Client: The target is a DUF2564 family protein from Paenibacillus, possibly one domain of it: MTKGEQHQESIKHAEEHAESAIMAAQRAEAMLHDALITSDPQQLRAAQARVTQTQHDIVEARKHMVEFSTMEPFEQQLSSKSEDLHKASVDMVIAKDKSKLPKQVR

The starting nanobody, numbered sequentially along the chain, is: EVQLVESGGGLVQAGGSLRLSCAASGSIGRIVETGWYRQAPGKQRVVVASISDDGSTKYSNSVKGRFTISRDNAKNTVYLQMNSLKPEDTAVYYCWLLNSLGLLYWGQGTQVTVSS

Folding the sequences together gives this model.
Amino acid sequence: MTKGEQHQESIKHAEEHAESAIMAAQRAEAMLHDALITSDPQQLRAAQARVTQTQHDIVEARKHMVEFSTMEPFEQQLSSKSEDLHKASVDMVIAKDKSKLPKQVR
Amino acid sequence: EVQLVESGGGLVQAGGSLRLSCAASGSIGRIVETGWYRQAPGKQRVVVASISDDGSTKYSNSVKGRFTISRDNAKNTVYLQMNSLKPEDTAVYYCWLLNSLGLLYWGQGTQVTVSS
């Protein structure tokens, strides 16, 4: 394999890593959306763990792309997913606070 | 709100030096990687240099040996020392910061122009 072919294979691998992280973020958002609808504490904890893992996956994918000086094809998508997951984490804190409040007896 | 402000760009003759600075303000969180990219007119953005939270650095082949990235963690500031500048280094230089939550922040850019 020539140096040019090795470089293109490394770029392709980094791009596949970014695509995988984007897909994982879509799944984490869906899981959190379902957990927010039910407001079930166990589902919220599981969704929180998935969001945290996915944020880590996005960090690693971005480091991988920087290693090969390739950022452009996925930068907008990665930024969008990073912001969506951050917003989702905030929504999750709000939902946990509501789920902790007992119904008032009137 | 997070803001990144680049400074230190300008016009310089070939063979000269510039030092770019990128100061970050706001609630950034834990920074895991930071660096610089540049975009010349009509060309794609390319990463020039990066530095990780463990202190390891990476450089593009076109700048290796001429440019040095460093950071001051206490000030949340990243530097790019650019020596032996060439007309090919003419571009807008942008800093970027990646935090541990996967959020990426970009600066406004600073123009570097190297005359022959």
């Amino acid at each position: 394999m020539t140096k040019g072919e090795q470089h293109q294979e490394s770029i392709k691998h980094a791009e596949e890593h970014a695509e995988s992280a984007i897909m994982a973020a879509q799944r984490a958002e869906a899981m959190l959306h379902d957990a927010l609808i039910t407001s079930d504490p166990q589902q919220l904890r599981a969704a929180q763990a998935r969001v945290t893992q996915t944020q880590h996956d996005i960090v690693e994918a971005r480091k991988h792309m920087v290693e090969f000086s390739t950022m452009e094809p996925f930068e907008q998508q990665l930024s969008s997913k990073s912001e969506d997951l951050h917003k989702a984490s905030v929504d999750m804190v709000i939902a946990k606070d509501k789920s902790k409040l007992p119904k008032q007896v009137r | 709100e997070v803001q990144l402000v680049e400074s230190g760009g300008g016009l310089v003759q070939a063979g000269g030096s510039l030092r770019l600075s990128c100061a970050a303000s706001g609630s950034i969180g834990r920074i895991v990687e930071t660096g610089w990219y540049r975009q010349a007119p009509g060309k794609q953005r390319v990463v020039v240099a990066s530095i990780s939270d463990d202190g390891s650095t990476k450089y593009s082949n076109s700048v290796k040996g001429r440019f040095t990235i460093s950071r001051d963690n206490a000030k949340n500031t990243v530097y790019l020392q650019m020596n032996s500048l060439k007309p090919e280094d003419t571009a807008v230089y942008y800093c970027w910061l990646l935090n541990s939550l996967g959020l990426l922040y970009w600066g406004q850019g600073t123009q570097v122009t190297v005359s022959s």

Consultant: All structures and binding effects here are computed, not measured, and may be mistaken.

Client: What does L98I+L101Y do in the first trial?

Consultant: It is predicted to bind better and becomes the reference. In the binder's CDR3, Ile98 keeps leucine's contact with target Arg62. Leu101 only grazed the target, whereas Tyr101 rests against its Gln55 and His86, so the broad ring may help. Binder Val47 gains a backbone hydrogen bond to Ser69 and Trp96 reaches Met71, though Lys58 loses its salt bridge to Glu67.

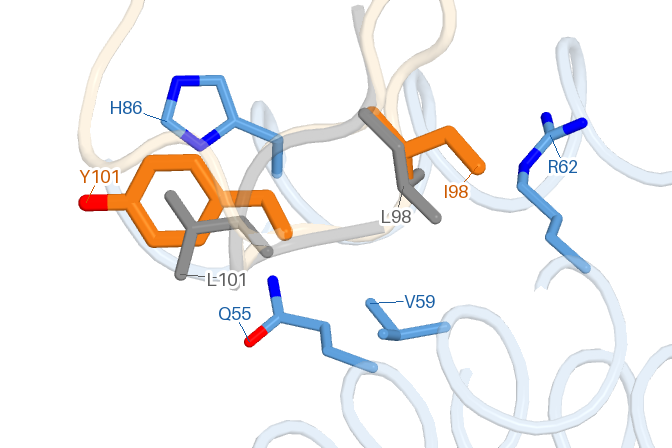
L98I+L101Y near target Gln55, Val59, Arg62 and His86, with old side chains gray, new ones orange and target residues blue. Throughout, dashed lines are the polar contacts of just the one model drawn; only those that persist from model to model count as bonds in the text.

Client: And S100I+G102L?

Consultant: This pair is predicted to bind far worse, with no dependable pose. Binder Ser100 only brushed the target, but Gly102 made backbone hydrogen bonds to its Arg62 and Ser82. A side chain there may crowd that close approach.

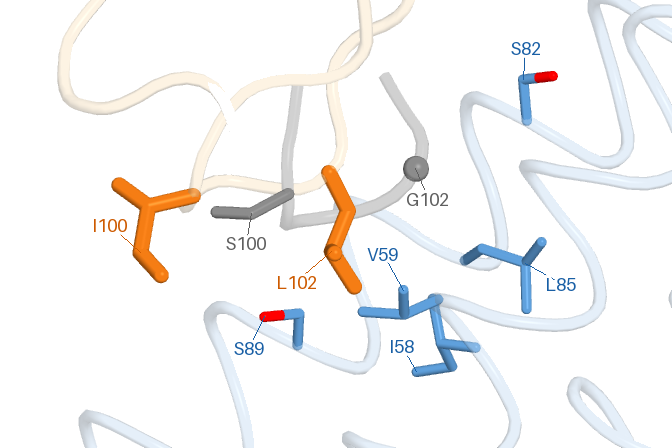
S100I+G102L beside target Ile58, Val59 and Ser82.

Client: How about E33Q+I98E?

Consultant: It comes out far behind in the prediction, and its placement is uncertain. The binder's Glu33, in CDR1, lay against target Lys63, and Ile98 against Arg62. Removing a charge near lysine could cost something, as could replacing a nonpolar contact, even with an acid beside arginine.

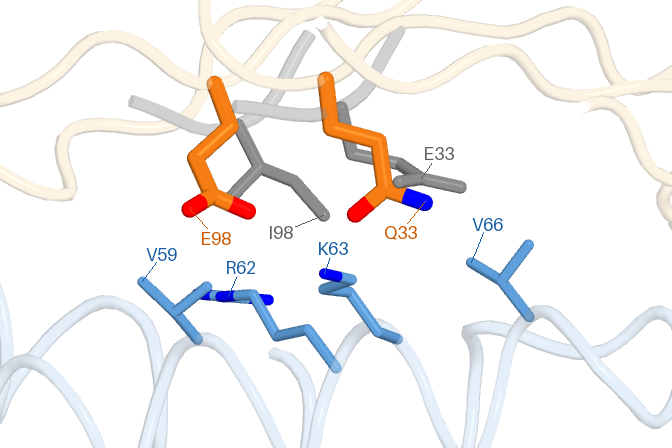
E33Q+I98E overlaid on the reference pose, near target Arg62 and Lys63.

Client: What comes of Y101N+G102D?

Consultant: These swaps are expected to hurt badly, and no clear pose emerges. The binder gives up the ring that met target Gln55 and His86, and puts a charged side chain where glycine's backbone bonded to the target. Either could be responsible.

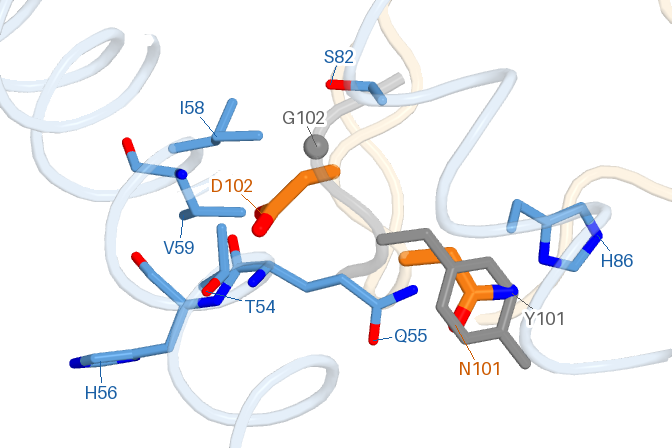
Y101N+G102D overlaid on the reference pose, near target Gln55, Ser82 and His86.

Client: What about V32Y+L103Y?

Consultant: By the model, it is much less likely to bind, lacking a settled pose. Binder Val32 touched target Val59, while Leu103 lay across Ser82, Glu83 and His86. Tyrosine adds bulk and a hydroxyl at both sites, which one or both may not accommodate.

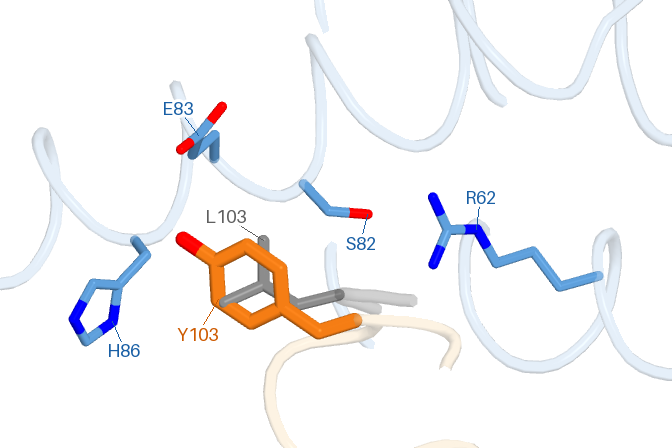
L103Y beside target Ser82, Glu83 and His86.

Client: How does S52R+I98T fare?

Consultant: It is predicted to bind far more weakly and cannot be placed reliably. Binder Ser52, in CDR2, had no consistent contact. Arginine adds a long cation there, while threonine offers target Arg62 less nonpolar surface than Ile98 did. Their effects cannot be separated.

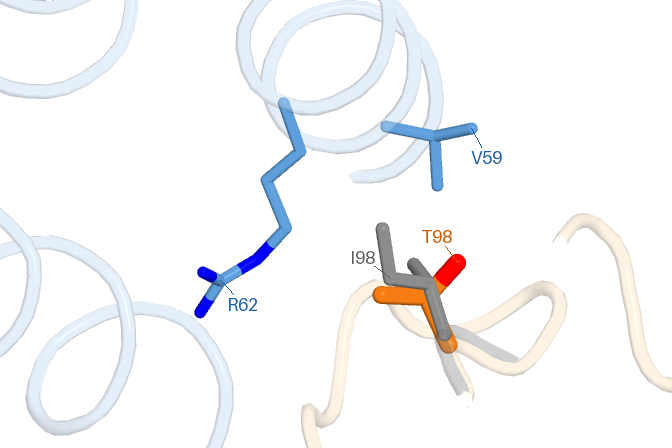
I98T overlaid on the reference pose, near target Val59 and Arg62.

Client: And K58V+Y101M?

Consultant: The prediction puts it far behind, without a trustworthy pose. Binder Lys58 only skimmed target Glu67, but valine removes any charge attraction. Flexible methionine may also replace Tyr101 poorly against target Gln55 and His86.

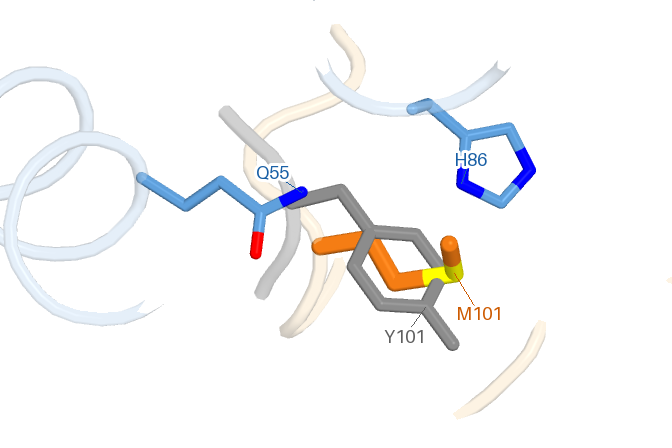
Y101M overlaid on the reference pose, near target Gln55 and His86.

Client: What happens with W96Y+G102Y?

Consultant: Predicted binding is far worse, and the pose is unresolved. Binder Trp96 covered the target's nonpolar Val66 and Met71. Tyrosine keeps a ring there, but at 102 it adds considerable bulk, which I suspect obstructs the backbone hydrogen bonds.

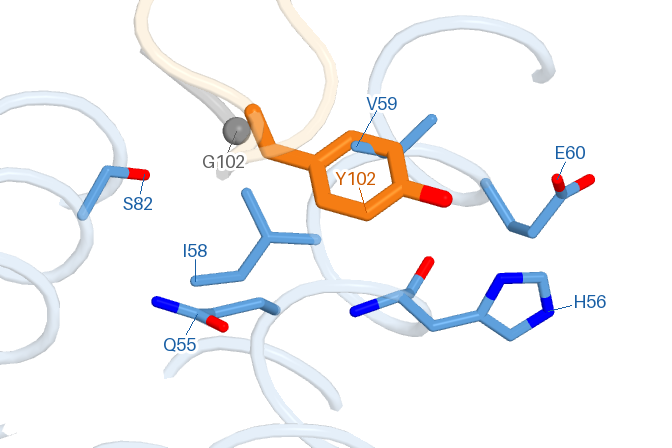
G102Y overlaid on the reference pose, near target Ile58, Val59 and Ser82.

Client: What does Y101Q+L104H do?

Consultant: It is expected to hurt greatly, leaving no credible pose. Besides losing the ring at 101, the binder loses Leu104, which nestled against target Arg62 and Met71. The more polar histidine may suit that spot poorly.

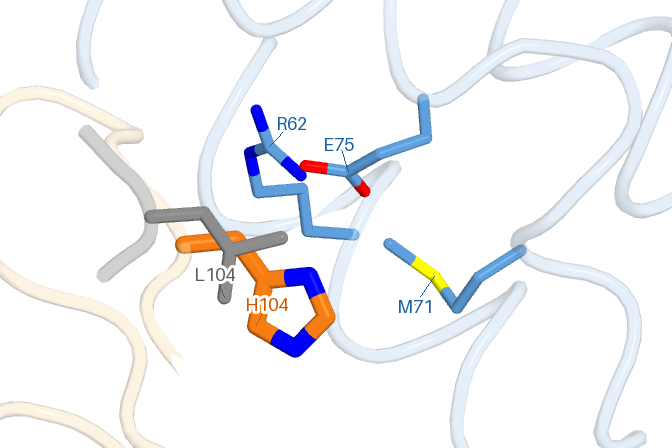
L104H beside target Arg62, Met71 and Glu75.

Client: How about S50G+G102D?

Consultant: This design is far less likely to bind, by the model, and finds no stable placement. Binder Ser50 hardly reached target Val66, so suspicion falls on Asp102 disturbing the bonds to Arg62 and Ser82, although a new glycine could also loosen CDR2.

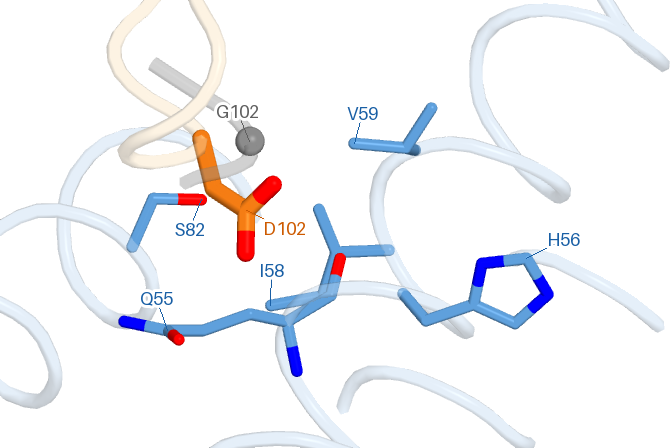
G102D overlaid on the reference pose, near target Ile58, Val59 and Ser82.

Client: And E33L+Y101L?

Consultant: It is predicted to bind worse. Binder Leu33 keeps target Lys63 and adds Val66, but the pose shifts, taking residue 101 from Gln55 and His86 to Val93. Despite a new hydrogen bond from Gly102's backbone to Ser89, binder Arg45 loses its salt bridge to Glu72, and Val47 and Trp96 leave Met71.

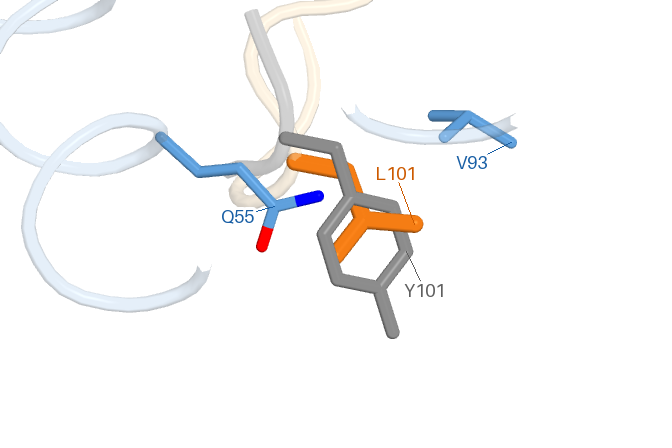
Y101L with target Gln55 and Val93, the old binder overlaid on the new pose.

Client: What about E33M+Y101L?

Consultant: This also comes out behind in the prediction. Binder Met33 meets target Lys63 and Val66, Leu101 moves to Val93, and the same Glu72 and Met71 contacts disappear. The starting design had Leu101 without this shift, so Glu33 may help hold the binder in register.

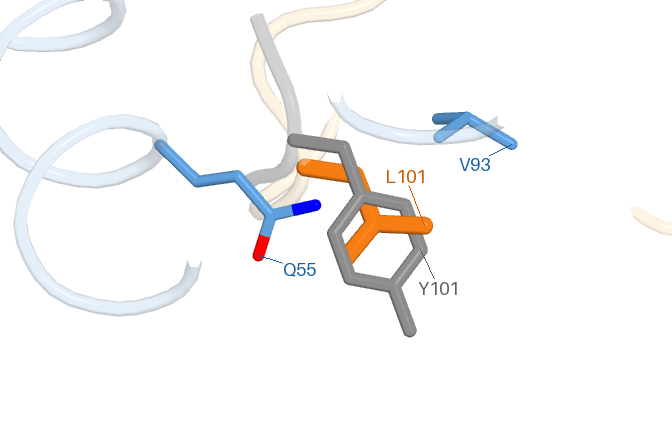
Y101L in the Met33 variant, with target Gln55 and Val93 and the old binder overlaid on the new pose.

Client: How does W96F+L103F fare?

Consultant: It is predicted to bind more tightly and becomes the reference. Binder Phe103 keeps target Ser82, Glu83 and His86, perhaps covering them better with its flat ring. The smaller Phe96 retains Val66 but releases Met71, which framework Tyr37 now touches. Binder Val47 gains Val66 but loses its backbone-to-backbone bond with Ser69, and Tyr101 eases off Gln55. Neither swap can take sole credit.

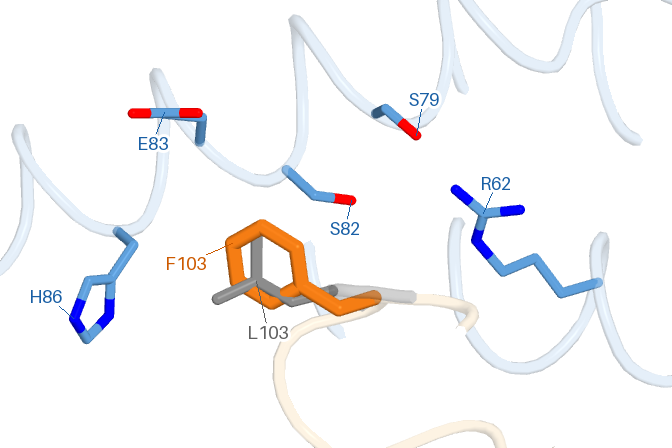
L103F beside target Ser82, Glu83 and His86.

Client: And S100N+L104M?

Consultant: The pair comes out ahead in the prediction, making it the new reference. Binder Asn100, like serine, only grazes target Gln55 and Val59. Met104 keeps Arg62 and reaches Met71, which Leu104 had stopped touching. Its longer, flexible chain plausibly explains the gain, though it is not tested alone.

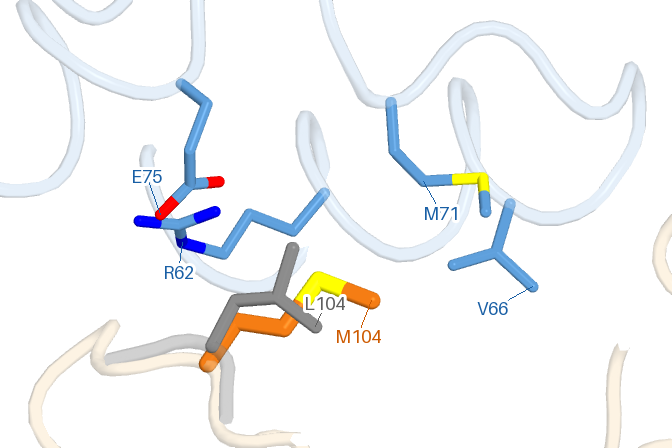
L104M beside target Arg62, Val66 and Met71.

Client: What comes of Y101D+G102R?

Consultant: It is predicted to bind far worse, in a different pose. Residue 102 trades its backbone bonds to target Arg62 and Ser82 for a salt bridge with Asp34, and Asp101 makes a backbone hydrogen bond to Arg27. These new polar contacts apparently do not make up for the original site.

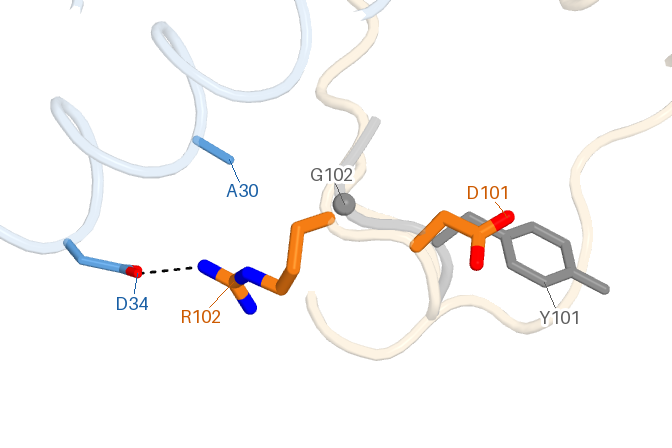
Y101D+G102R near target Ala30 and Asp34, the old binder overlaid on the new pose.

Client: What about S52A+G102Y?

Consultant: The model rates it much less likely to bind and gives no firm pose. Alanine is a small change to binder Ser52, which only brushed target Lys63. The likelier cause is tyrosine crowding Gly102's place by Arg62 and Ser82.

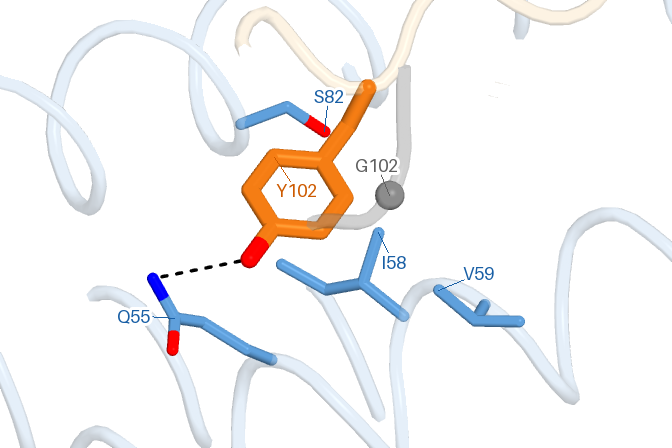
G102Y beside target Ile58, Val59 and Ser82.

Client: How about K58N+Y101Q?

Consultant: It is predicted to bind more weakly. In this reference, binder Lys58 has a salt bridge with target Glu67, which neutral Asn58 cannot make. Gln101, like the tyrosine here, touches the target only lightly, so the lost charge pair may matter more.

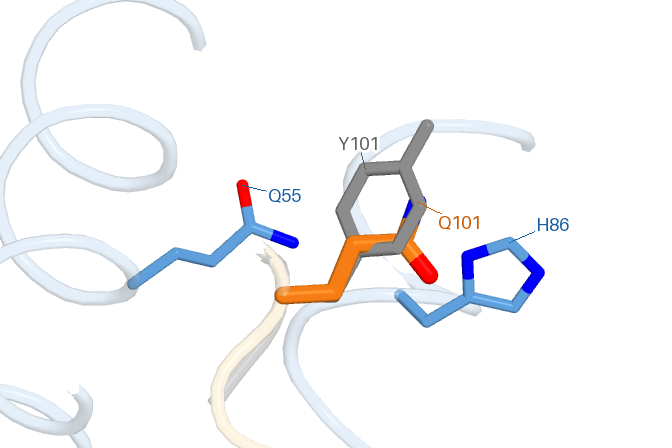
Y101Q beside target Gln55 and His86.

Client: And G102D+F103L?

Consultant: These swaps are expected to hurt severely, with no convincing pose. Binder Phe103 loses its ring against target Ser82, Glu83 and His86, but leucine made those contacts earlier. That points toward Asp102 disrupting the neighboring backbone bonds.

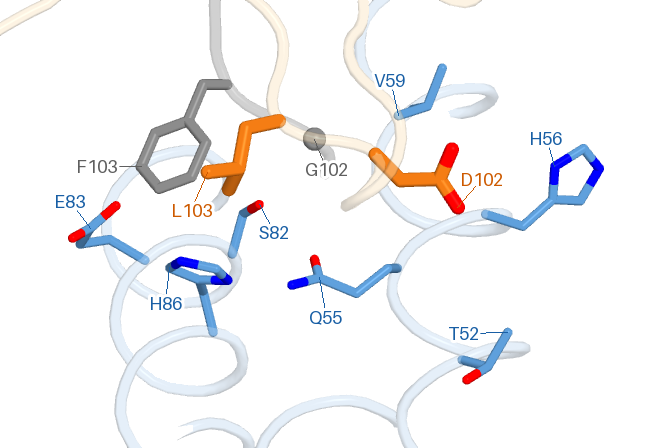
G102D+F103L overlapping the region of target Gln55, Val59, Ser82 and His86.

Client: Which design is best overall?

Consultant: The one carrying W96F+L98I+S100N+L101Y+L103F+L104M. It has a confidently modelled interface and is predicted to bind far better than the start: EVQLVESGGGLVQAGGSLRLSCAASGSIGRIVETGWYRQAPGKQRVVVASISDDGSTKYSNSVKGRFTISRDNAKNTVYLQMNSLKPEDTAVYYCFLINNYGFMYWGQGTQVTVSS

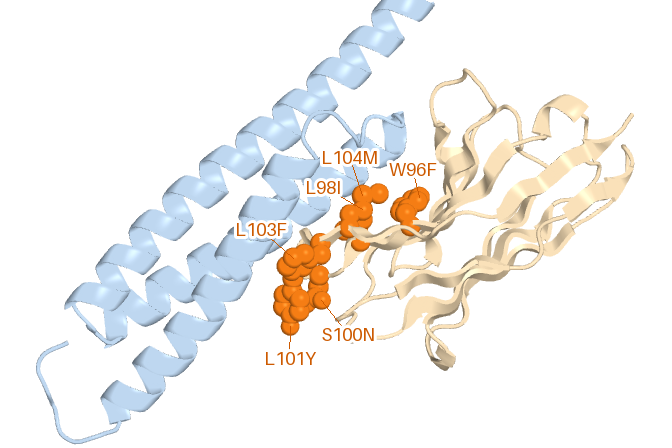
The final complex, with the target pale blue, the binder pale orange and side chains that differ from the start as orange spheres.

Client: What does this target want from a binder?

Consultant: The predictions favor glycine at binder position 102, with its backbone bonded to target Arg62 and Ser82. Around it they favor nonpolar side chains: Phe96 on Val66, Ile98 on Arg62 and Lys63, Phe103 across Ser82, Glu83 and His86, and Met104 between Arg62 and Met71. Tyrosine is preferred at 101, though its final contacts are light.

Outside CDR3, they favor keeping binder Val32 on target Val59, Glu33 by Lys63, and the salt bridges from Arg45 to Glu72 and Lys58 to Glu67. Framework Tyr37 and Val47 cover Met71, and Trp106 meets Glu75.

They disfavor any side chain tried at 102, polar replacements at 98 or 104, and nonpolar ones at 33. Since every swap comes paired with another, these preferences remain inferences.